Reshaping a nanobody interface with Ypar27

The target is Ypar27, a protein from Gammaproteobacteria, and the sequence used here may be just one of its domains.

Target sequence: MGRYDGPHFSTENEDVVSIWVATCPLTEIPDEYFEDNHDENDDTPFNQFSSDFGFGYYDHDLVEANRSENSKATSLTELLQPMSYSQSFLAKATQLADSLQIKESSYIFILYNFKYCQKTTGISESKYMRFLGVFPYVRAS

The starting binder is a nanobody of 115 residues: QVQLQESGGGLVQPGGSLRLSCAASGSISSIYSMGWYRQPPGKQREWVATITRDGSIEYADSVKGRFAISRDNAKNTVYLQMNDLKPEDTAVYYCNAYKRGIYSWGQGTQVTVSS

Backbone model:
């Protein structure tokens, strides 16, 4: 465990992906939003994004992200299609997004093997990002 | 699509100096920060220093006053000047670049401080 004493959502035993979408143009998100905070305080969250969503640790090697061209919003299908294993979760993710009236975004941020729990944190949205959901994925092979 | 190439590692005696270099290539125009991490033998990778696009610099407490990070914008290269080296500075040193939620890493360069 790291120095952070709050909830941990990383999982070794479940192939799930947690997806966030931007609710504003990418150019309005501070450049450092996802950059690690190097304060040596044991209770300091990993970065501003993780702080906003009530968790600390995630593995940067298990991150994928995508952005629209020219910072104009584009369909979630276009943003999600290139992501690893997207064939196994794309339909469910876009169906859920449609039910939430989220048709498009300028930026997505994805954590693999990370099972965010909104019920635990009480948080679905920050100033810049909205949690879409957790989706099982299937590894090829 | 950022590629990072480290160089400058080696064997040095305690009290000595080394200068590490990290050249960035590829999609470099939106890099927000570059920095150095190190992984001592048998330990987790730890942060060393960061320099942002606007020139802000931060150091880990363990290296303040001994290490200096700098940037050559014309060459898209970041340097780590390491002075007064100690055996506990022995590690593989990794360059990184951060942009828009993604960290990119170099292959690492070995620094060994031993008499």
């Amino acid at each position: 465990m790291g120095r952070y004493d709050g909830p941990h959502f990383s999982t070794e035993n479940e192939d799930v992906v947690s997806i966030w979408v931007a609710t504003c143009p990418l150019t309005e998100i501070p450049d450092e939003y996802f950059e690690d905070n190097h304060d040596e305080n044991d209770d300091t969250p990993f970065n501003q994004f993780s702080s906003d969503f009530g968790f600390g640790y995630y593995d940067h090697d298990l991150v994928e992200a995508n952005r629209s061209e020219n910072s104009k919003a584009t369909s979630l299908t276009e943003l999600l299609q290139p992501m690893s294993y997207s064939q196994s979760f794309l339909a469910k993710a876009t169906q859920l997004a449609d039910s939430l009236q989220i048709k498009e975004s300028s930026y997505i941020f994805i954590l693999y093997n990370f099972k965010y729990c909104q019920k635990t944190t009480g948080i679905s949205e920050s100033k810049y990002m909205r949690f879409l959901g957790v989706f099982p994925y299937v590894r090829a092979s | 699509q950022v590629q990072l190439q480290e160089s400058g590692g080696g064997l040095v005696q305690p009290g000595g100096s080394l200068r590490l270099s990290c050249a960035a290539s590829g999609s470099i125009s939106s890099i927000y920060s570059m920095g150095w991490y190190r992984q001592p033998p048998g330990k987790q990778r730890e942060w060393v220093a960061t320099i942002t696009r606007d020139g802000s610099i931060e150091y880990a407490d363990s290296v303040k006053g001994r290490f200096a990070i700098s940037r050559d914008n014309a060459k898209n290269t970041v340097y780590l000047q390491m002075n007064d080296l100690k055996p506990e500075d022995t590690a593989v040193y990794y360059c990184n670049a951060y942009k828009r939620g993604i960290y990119s890493w170099g292959q690492g360069t070995q620094v060994t401080v031993s008499s």

The site centres on an acidic loop of the target, from D31 to H38, and extends to L26, H60, the stretch from V63 to R67, and Y107. The binder meets it mainly through CDR3, with help from CDR1, CDR2 and the framework. Residues are numbered sequentially along each chain, without an antibody numbering scheme. Every structure and every effect on binding described here is computed, and none is measured. Each mutant is built on and compared with the template, the best design up to that point.

The first mutant is S33N/Y98K/G101Y. In the starting binder, S33 hydrogen-bonds to target E35, Y98 lies against target F34 and E35 while bonding to the loop's backbone, and G101 only grazes target F34, V63, Y107 and F109. The modelled interaction gets much weaker. No reliable complex emerges, and the loss cannot be assigned to any one change.

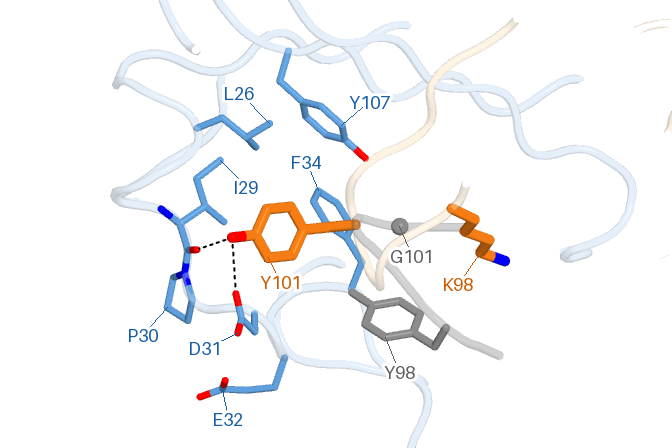
G101Y and Y98K near target L26, D31, F34 and Y107, with old side chains in gray, new ones in orange and target residues in blue. Here and below, any dashes link polar atoms that lie close in one sampled model; some don't hold up in repeat predictions, and the text doesn't count them.

S33G, on its own, removes the CDR1 serine that bonds to target E35. This mutant is expected to be a far weaker binder, and its placement on the target becomes uncertain. The hydroxyl probably helps to fix the acidic loop in position, although glycine may also loosen CDR1.

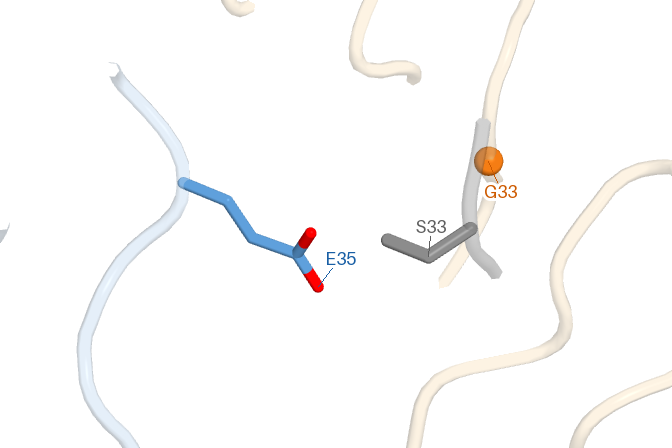
S33G beside target E35.

Y32F/Y98F/Y103M replaces three binder tyrosines. Y32 rests against target D31, E32 and E35, Y98 bonds to the backbone of target D31, F34 and E35, and Y103 touches target E35, D36 and H60 while bonding to the D36 backbone. The modelled interaction weakens sharply, leaving no dependable pose. Lost hydroxyl bonds are a plausible cause, but the changes are not separated here.

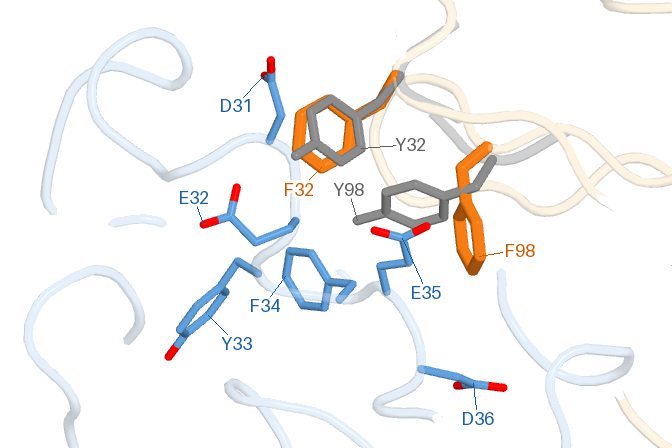
Y98F and Y32F along target residues D31 to D36.

R100N changes a CDR3 arginine that touches target L26, makes a backbone hydrogen bond to target Y107 and sits near the like charge of target R67. The result is expected to be a weaker binder. The nanobody docks differently, and N100 keeps no lasting contact. Arginine's reach seems to be worth more than any relief from charge repulsion.

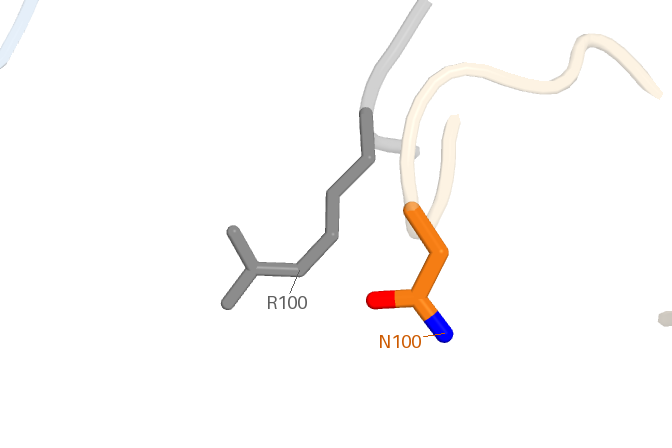
R100N in the binder's CDR3.

G101L adds a side chain where the binder's glycine only skims target F34, V63, Y107 and F109. The modelled interaction gets stronger, and this mutant becomes the template. L101 nestles among target L26, I29, D31, F34 and Y107 and bonds to Y107 through its backbone, so it probably fills a largely hydrophobic pocket that glycine leaves empty.

The rest of the interface adjusts. Binder Y37 gains a hydrogen bond to target D36, binder R45 a salt bridge to target D61, and binder E58 a contact with target H38. The binder gives up the salt bridge from R53 to target D31, the bond from R100 to target Y107 and the contact of I102 with target V63.

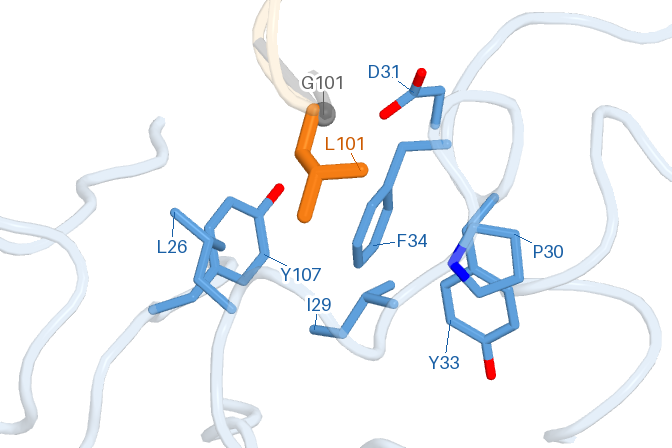
G101L among target L26, I29, D31, F34 and Y107.

R100P is made on this template, where the binder's arginine lies against target R67 and hydrogen-bonds to target S71. A much weaker binder is expected. P100 touches target D31 and makes a backbone bond to target R67, but the S71 bond is gone, as is the contact between binder E58 and target H38. Like asparagine, proline lacks arginine's reach, and its ring may also constrain CDR3.

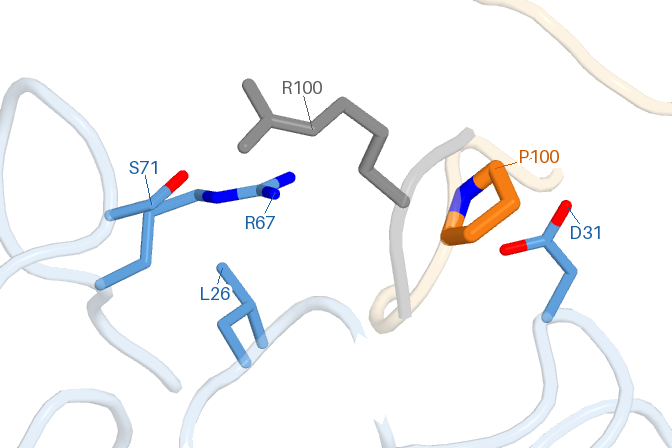
R100P with target L26, D31, R67 and S71.

T50N/Y98K/I102D alters three parts of the interface. Binder T50 touches and hydrogen-bonds to target H38, Y98 holds the acidic loop's backbone, and I102 covers target A65, N66, R67 and Y107. The modelled interaction gets far weaker, with no trustworthy docking. Losing the tyrosine could be enough, so this says little about the other two changes.

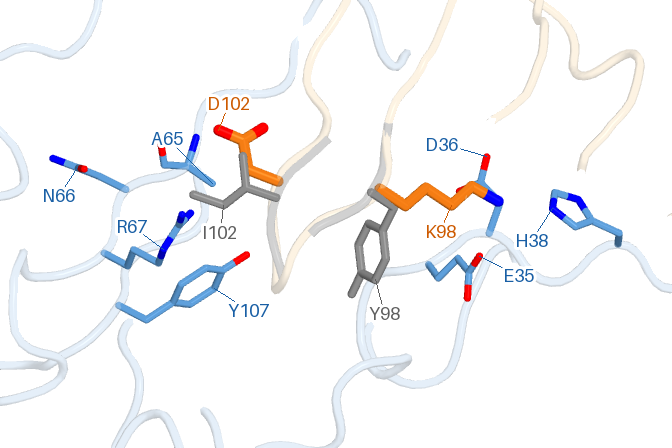
Y98K and I102D with target E35, D36, H38, A65 to R67 and Y107.

I102Q changes only the isoleucine lying over target A65 to R67 and Y107. The mutant is expected to be a weaker binder. Q102 just brushes target A65, and although binder Y98 picks up target E32, the binder's E58, R100 and L101 lose their contacts with target H38, S71 and L26, respectively. A branched, nonpolar side chain apparently sits better on this strand than a flexible amide, and may steady its neighbours.

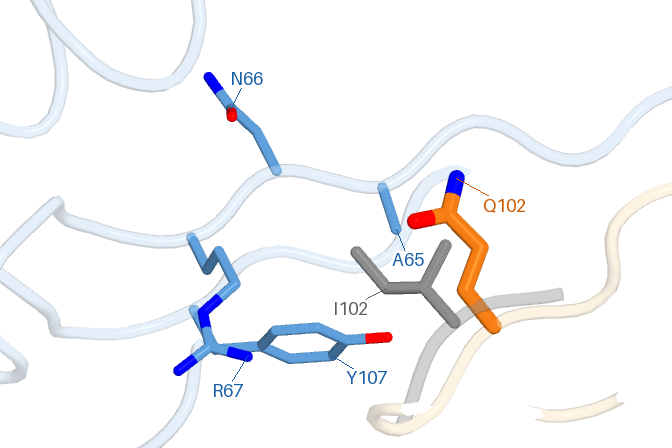
I102Q beside target A65, N66, R67 and Y107.

E58D shortens the CDR2 glutamate that leans on target H38. The modelled interaction is essentially unchanged, and the template stays. D58 hardly reaches the histidine, which suggests that the glutamate's contact contributes little.

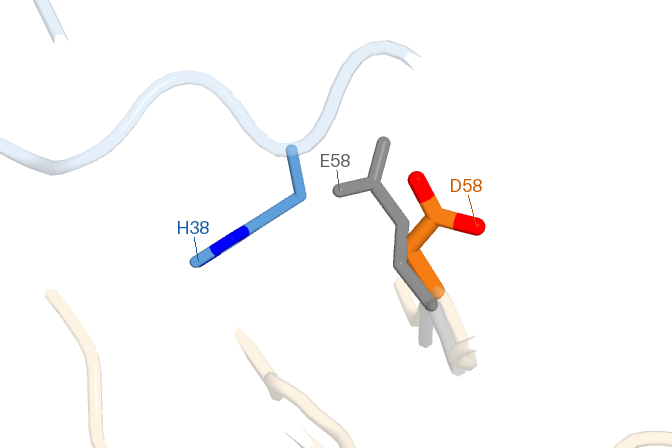
E58D next to target H38.

Y98L/R100I/Y103T changes three CDR3 residues. Y98 bonds to the backbone of target D31, F34 and E35, R100 to target S71, and Y103 to the backbone of target D36. This design is expected to be a much weaker binder, and the model cannot place it with confidence. The shorter replacements are unlikely to reproduce those bonds, though their separate costs are unknown.

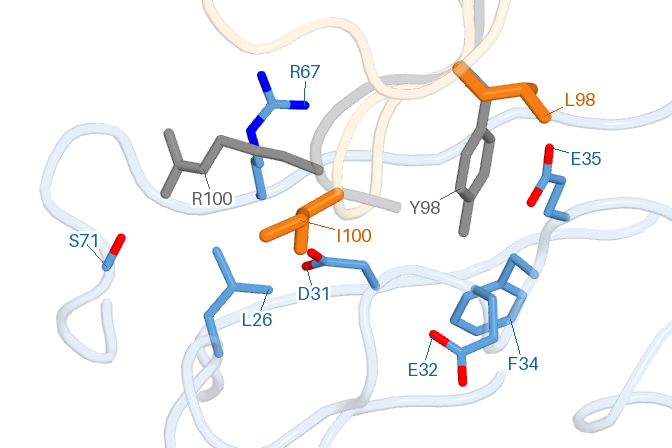
Y98L and R100I with target D31, F34, E35, R67 and S71.

Y98F removes only the hydroxyl from the tyrosine that sits against target D31, F34 and E35 and bonds to their backbone. The modelled interaction gets much weaker, and no settled pose remains. Since the ring is kept, the hydroxyl's hydrogen bonding is the likely missing piece. This change alone could explain the earlier Y32F/Y98F/Y103M result.

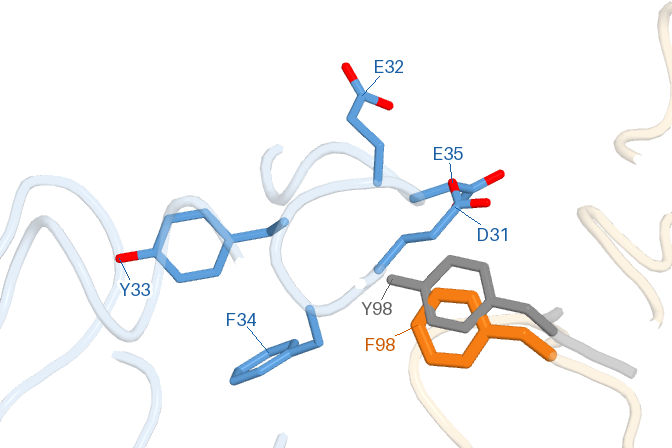
Y98F against target residues D31 to E35.

In S33R/Y98W/L101I, the residues replaced are the serine bonded to target E35, the tyrosine on the acidic loop, and the leucine in the pocket by target F34 and Y107. The mutant is expected to be a far weaker binder. There is no credible complex to inspect. Tryptophan lacks tyrosine's hydroxyl and arginine is much larger than serine, so the outcome cannot show whether the pocket accepts isoleucine.

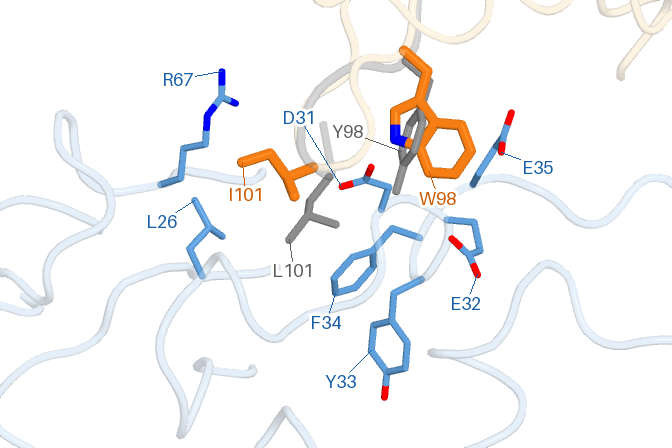
L101I and Y98W near target L26, D31, F34, E35 and R67.

Y98K, now alone, puts a positive charge in place of the ring that contacts target D31, F34 and E35. The modelled interaction is greatly weakened, and the binder finds no clear position. Lysine might seem suited to an acidic loop, but tyrosine's bonds here go to the backbone, and a flexible amine probably cannot copy their geometry. This may also account for both earlier mutants carrying Y98K.

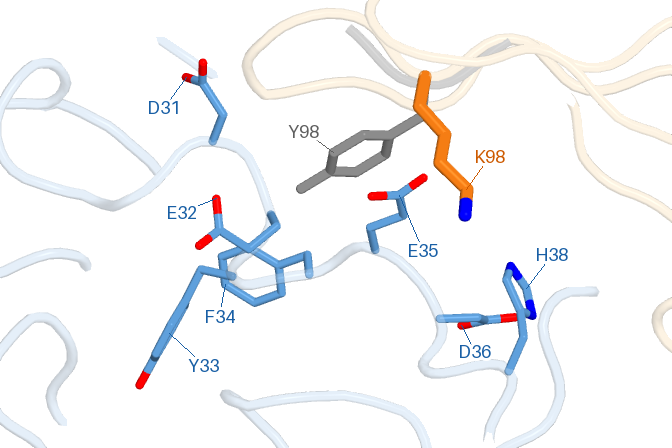
Y98K with target residues D31 to D36 and H38.

E58Y puts an aromatic ring where the binder's glutamate touches target H38. It is expected to be a stronger binder and is carried forward as the template. Y58 keeps the histidine contact, binder Q44 now touches and hydrogen-bonds to target Y57, and binder Y103 no longer rests against target D36. A ring probably offers the histidine a broader surface than either acidic side chain, though the new Q44 contacts may contribute.

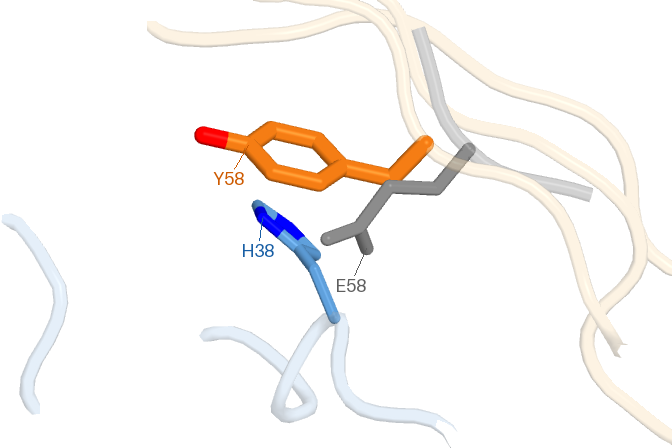
E58Y beside target H38.

L101G restores the starting glycine in the new template, removing the leucine that contacts target L26, I29, D31, F34 and Y107. The modelled interaction becomes much weaker. The binder shifts to another pose, in which G101 only grazes target F46 and S51. Even with Y58 present, the filled pocket appears to anchor this orientation.

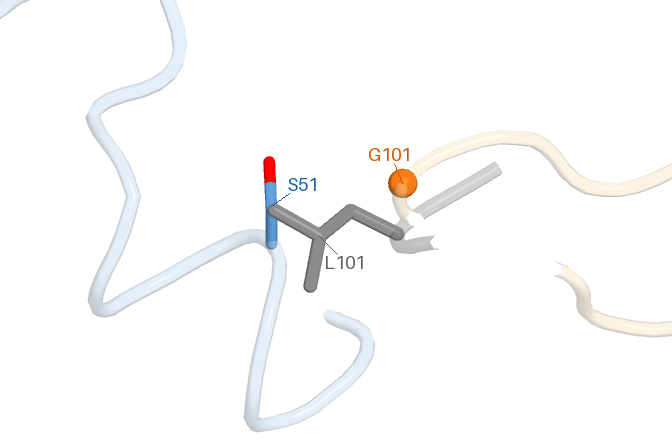
L101G with target S51.

Y98A cuts the tyrosine bonded to the backbone of target D31, F34 and E35 down to a methyl group. A far weaker binder is expected, with no convincing placement. Alanine supplies neither ring nor hydroxyl, in keeping with the phenylalanine and lysine results.

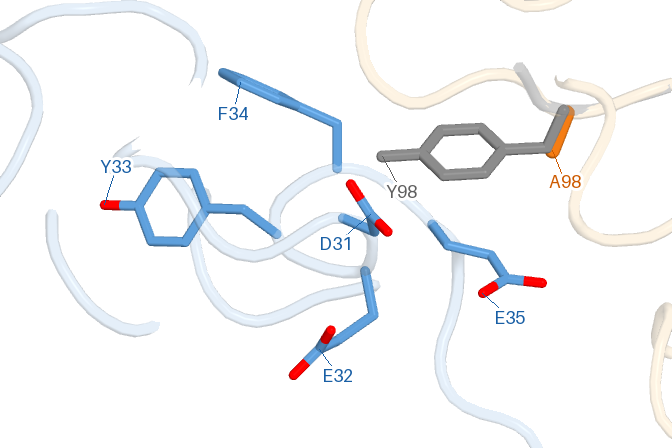
Y98A beside target residues D31 to E35.

Y32K/Y58W/K99E makes a change in each CDR. Binder Y32 touches target D31, E32 and E35, Y58 lies on target H38, and K99 only just reaches target R67. The modelled interaction gets stronger, and all three changes enter the template. K32 stays against target D31 and E35 and forms a salt bridge with E35, W58 keeps the histidine contact, and E99 makes a salt bridge and a backbone bond to target R67. Binder R100 also gains a backbone bond to R67, while binder Q44 lets go of target Y57. Better charge matching on both sides of the site is a likely reason, but no change is tested alone.

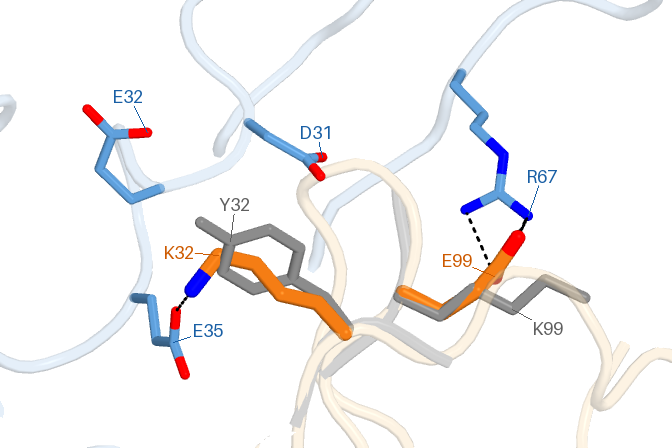
Y32K and K99E with target D31, E32, E35 and R67.

R100W/L101H/Y103K replaces the arginine bonded to target R67 and S71, the pocket leucine, and the tyrosine that touches target E35 and H60 and bonds to the D36 backbone. This mutant is expected to be a much weaker binder, and its docking is unresolved. A polar histidine may suit the pocket poorly, but the other two changes could equally be responsible.

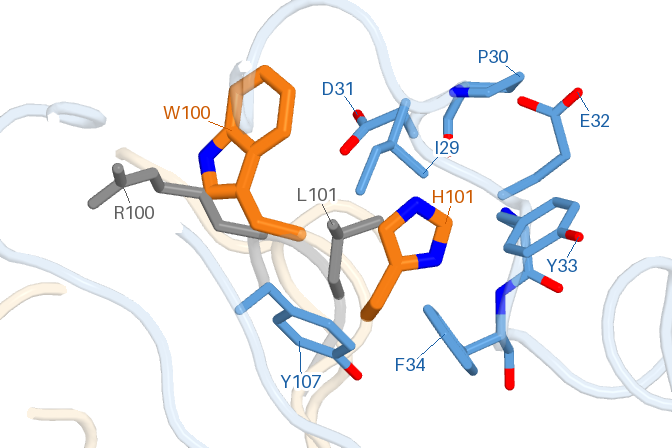
L101H and R100W near target I29, D31, F34 and Y107.

The best design overall carries Y32K/E58W/K99E/G101L relative to the start. It has a confidently modelled interface and is expected to be a far stronger binder than the starting nanobody.

Final sequence: QVQLQESGGGLVQPGGSLRLSCAASGSISSIKSMGWYRQPPGKQREWVATITRDGSIWYADSVKGRFAISRDNAKNTVYLQMNDLKPEDTAVYYCNAYERLIYSWGQGTQVTVSS

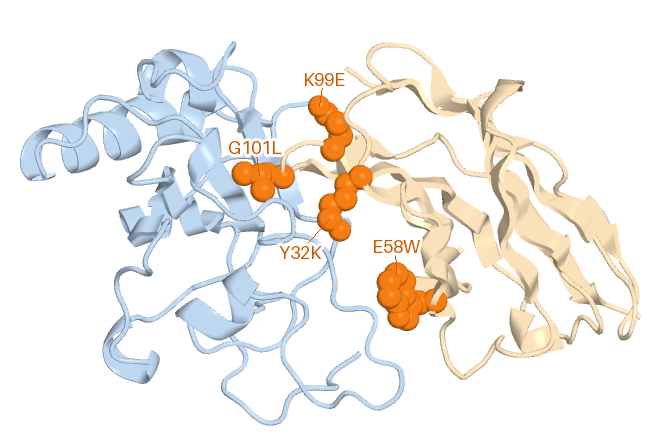
The final complex, with the target in pale blue, the binder in pale orange and the side chains that differ from the start as orange spheres.

For this target, the predictions favor a binder that grips the acidic loop's backbone and fills the pocket beside it. That means tyrosine at binder position 98, with its hydroxyl intact, and leucine at 101 among target L26, I29, F34 and Y107. They also favor serine at 33 for target E35, isoleucine at 102 on the target's A65 to R67 strand, and arginine at 100 reaching target S71, despite the nearby positive charge.

Around that core, an aromatic residue at binder position 58 suits target H38. Lysine at 32 facing target E35 and glutamate at 99 facing target R67 are favored as a set with W58. Binder T50 and Y103 make hydrogen bonds worth preserving, though neither is changed alone. The predictions argue against replacing Y98, even with phenylalanine, and against glycine at 33 or 101, asparagine or proline at 100, and glutamine at 102.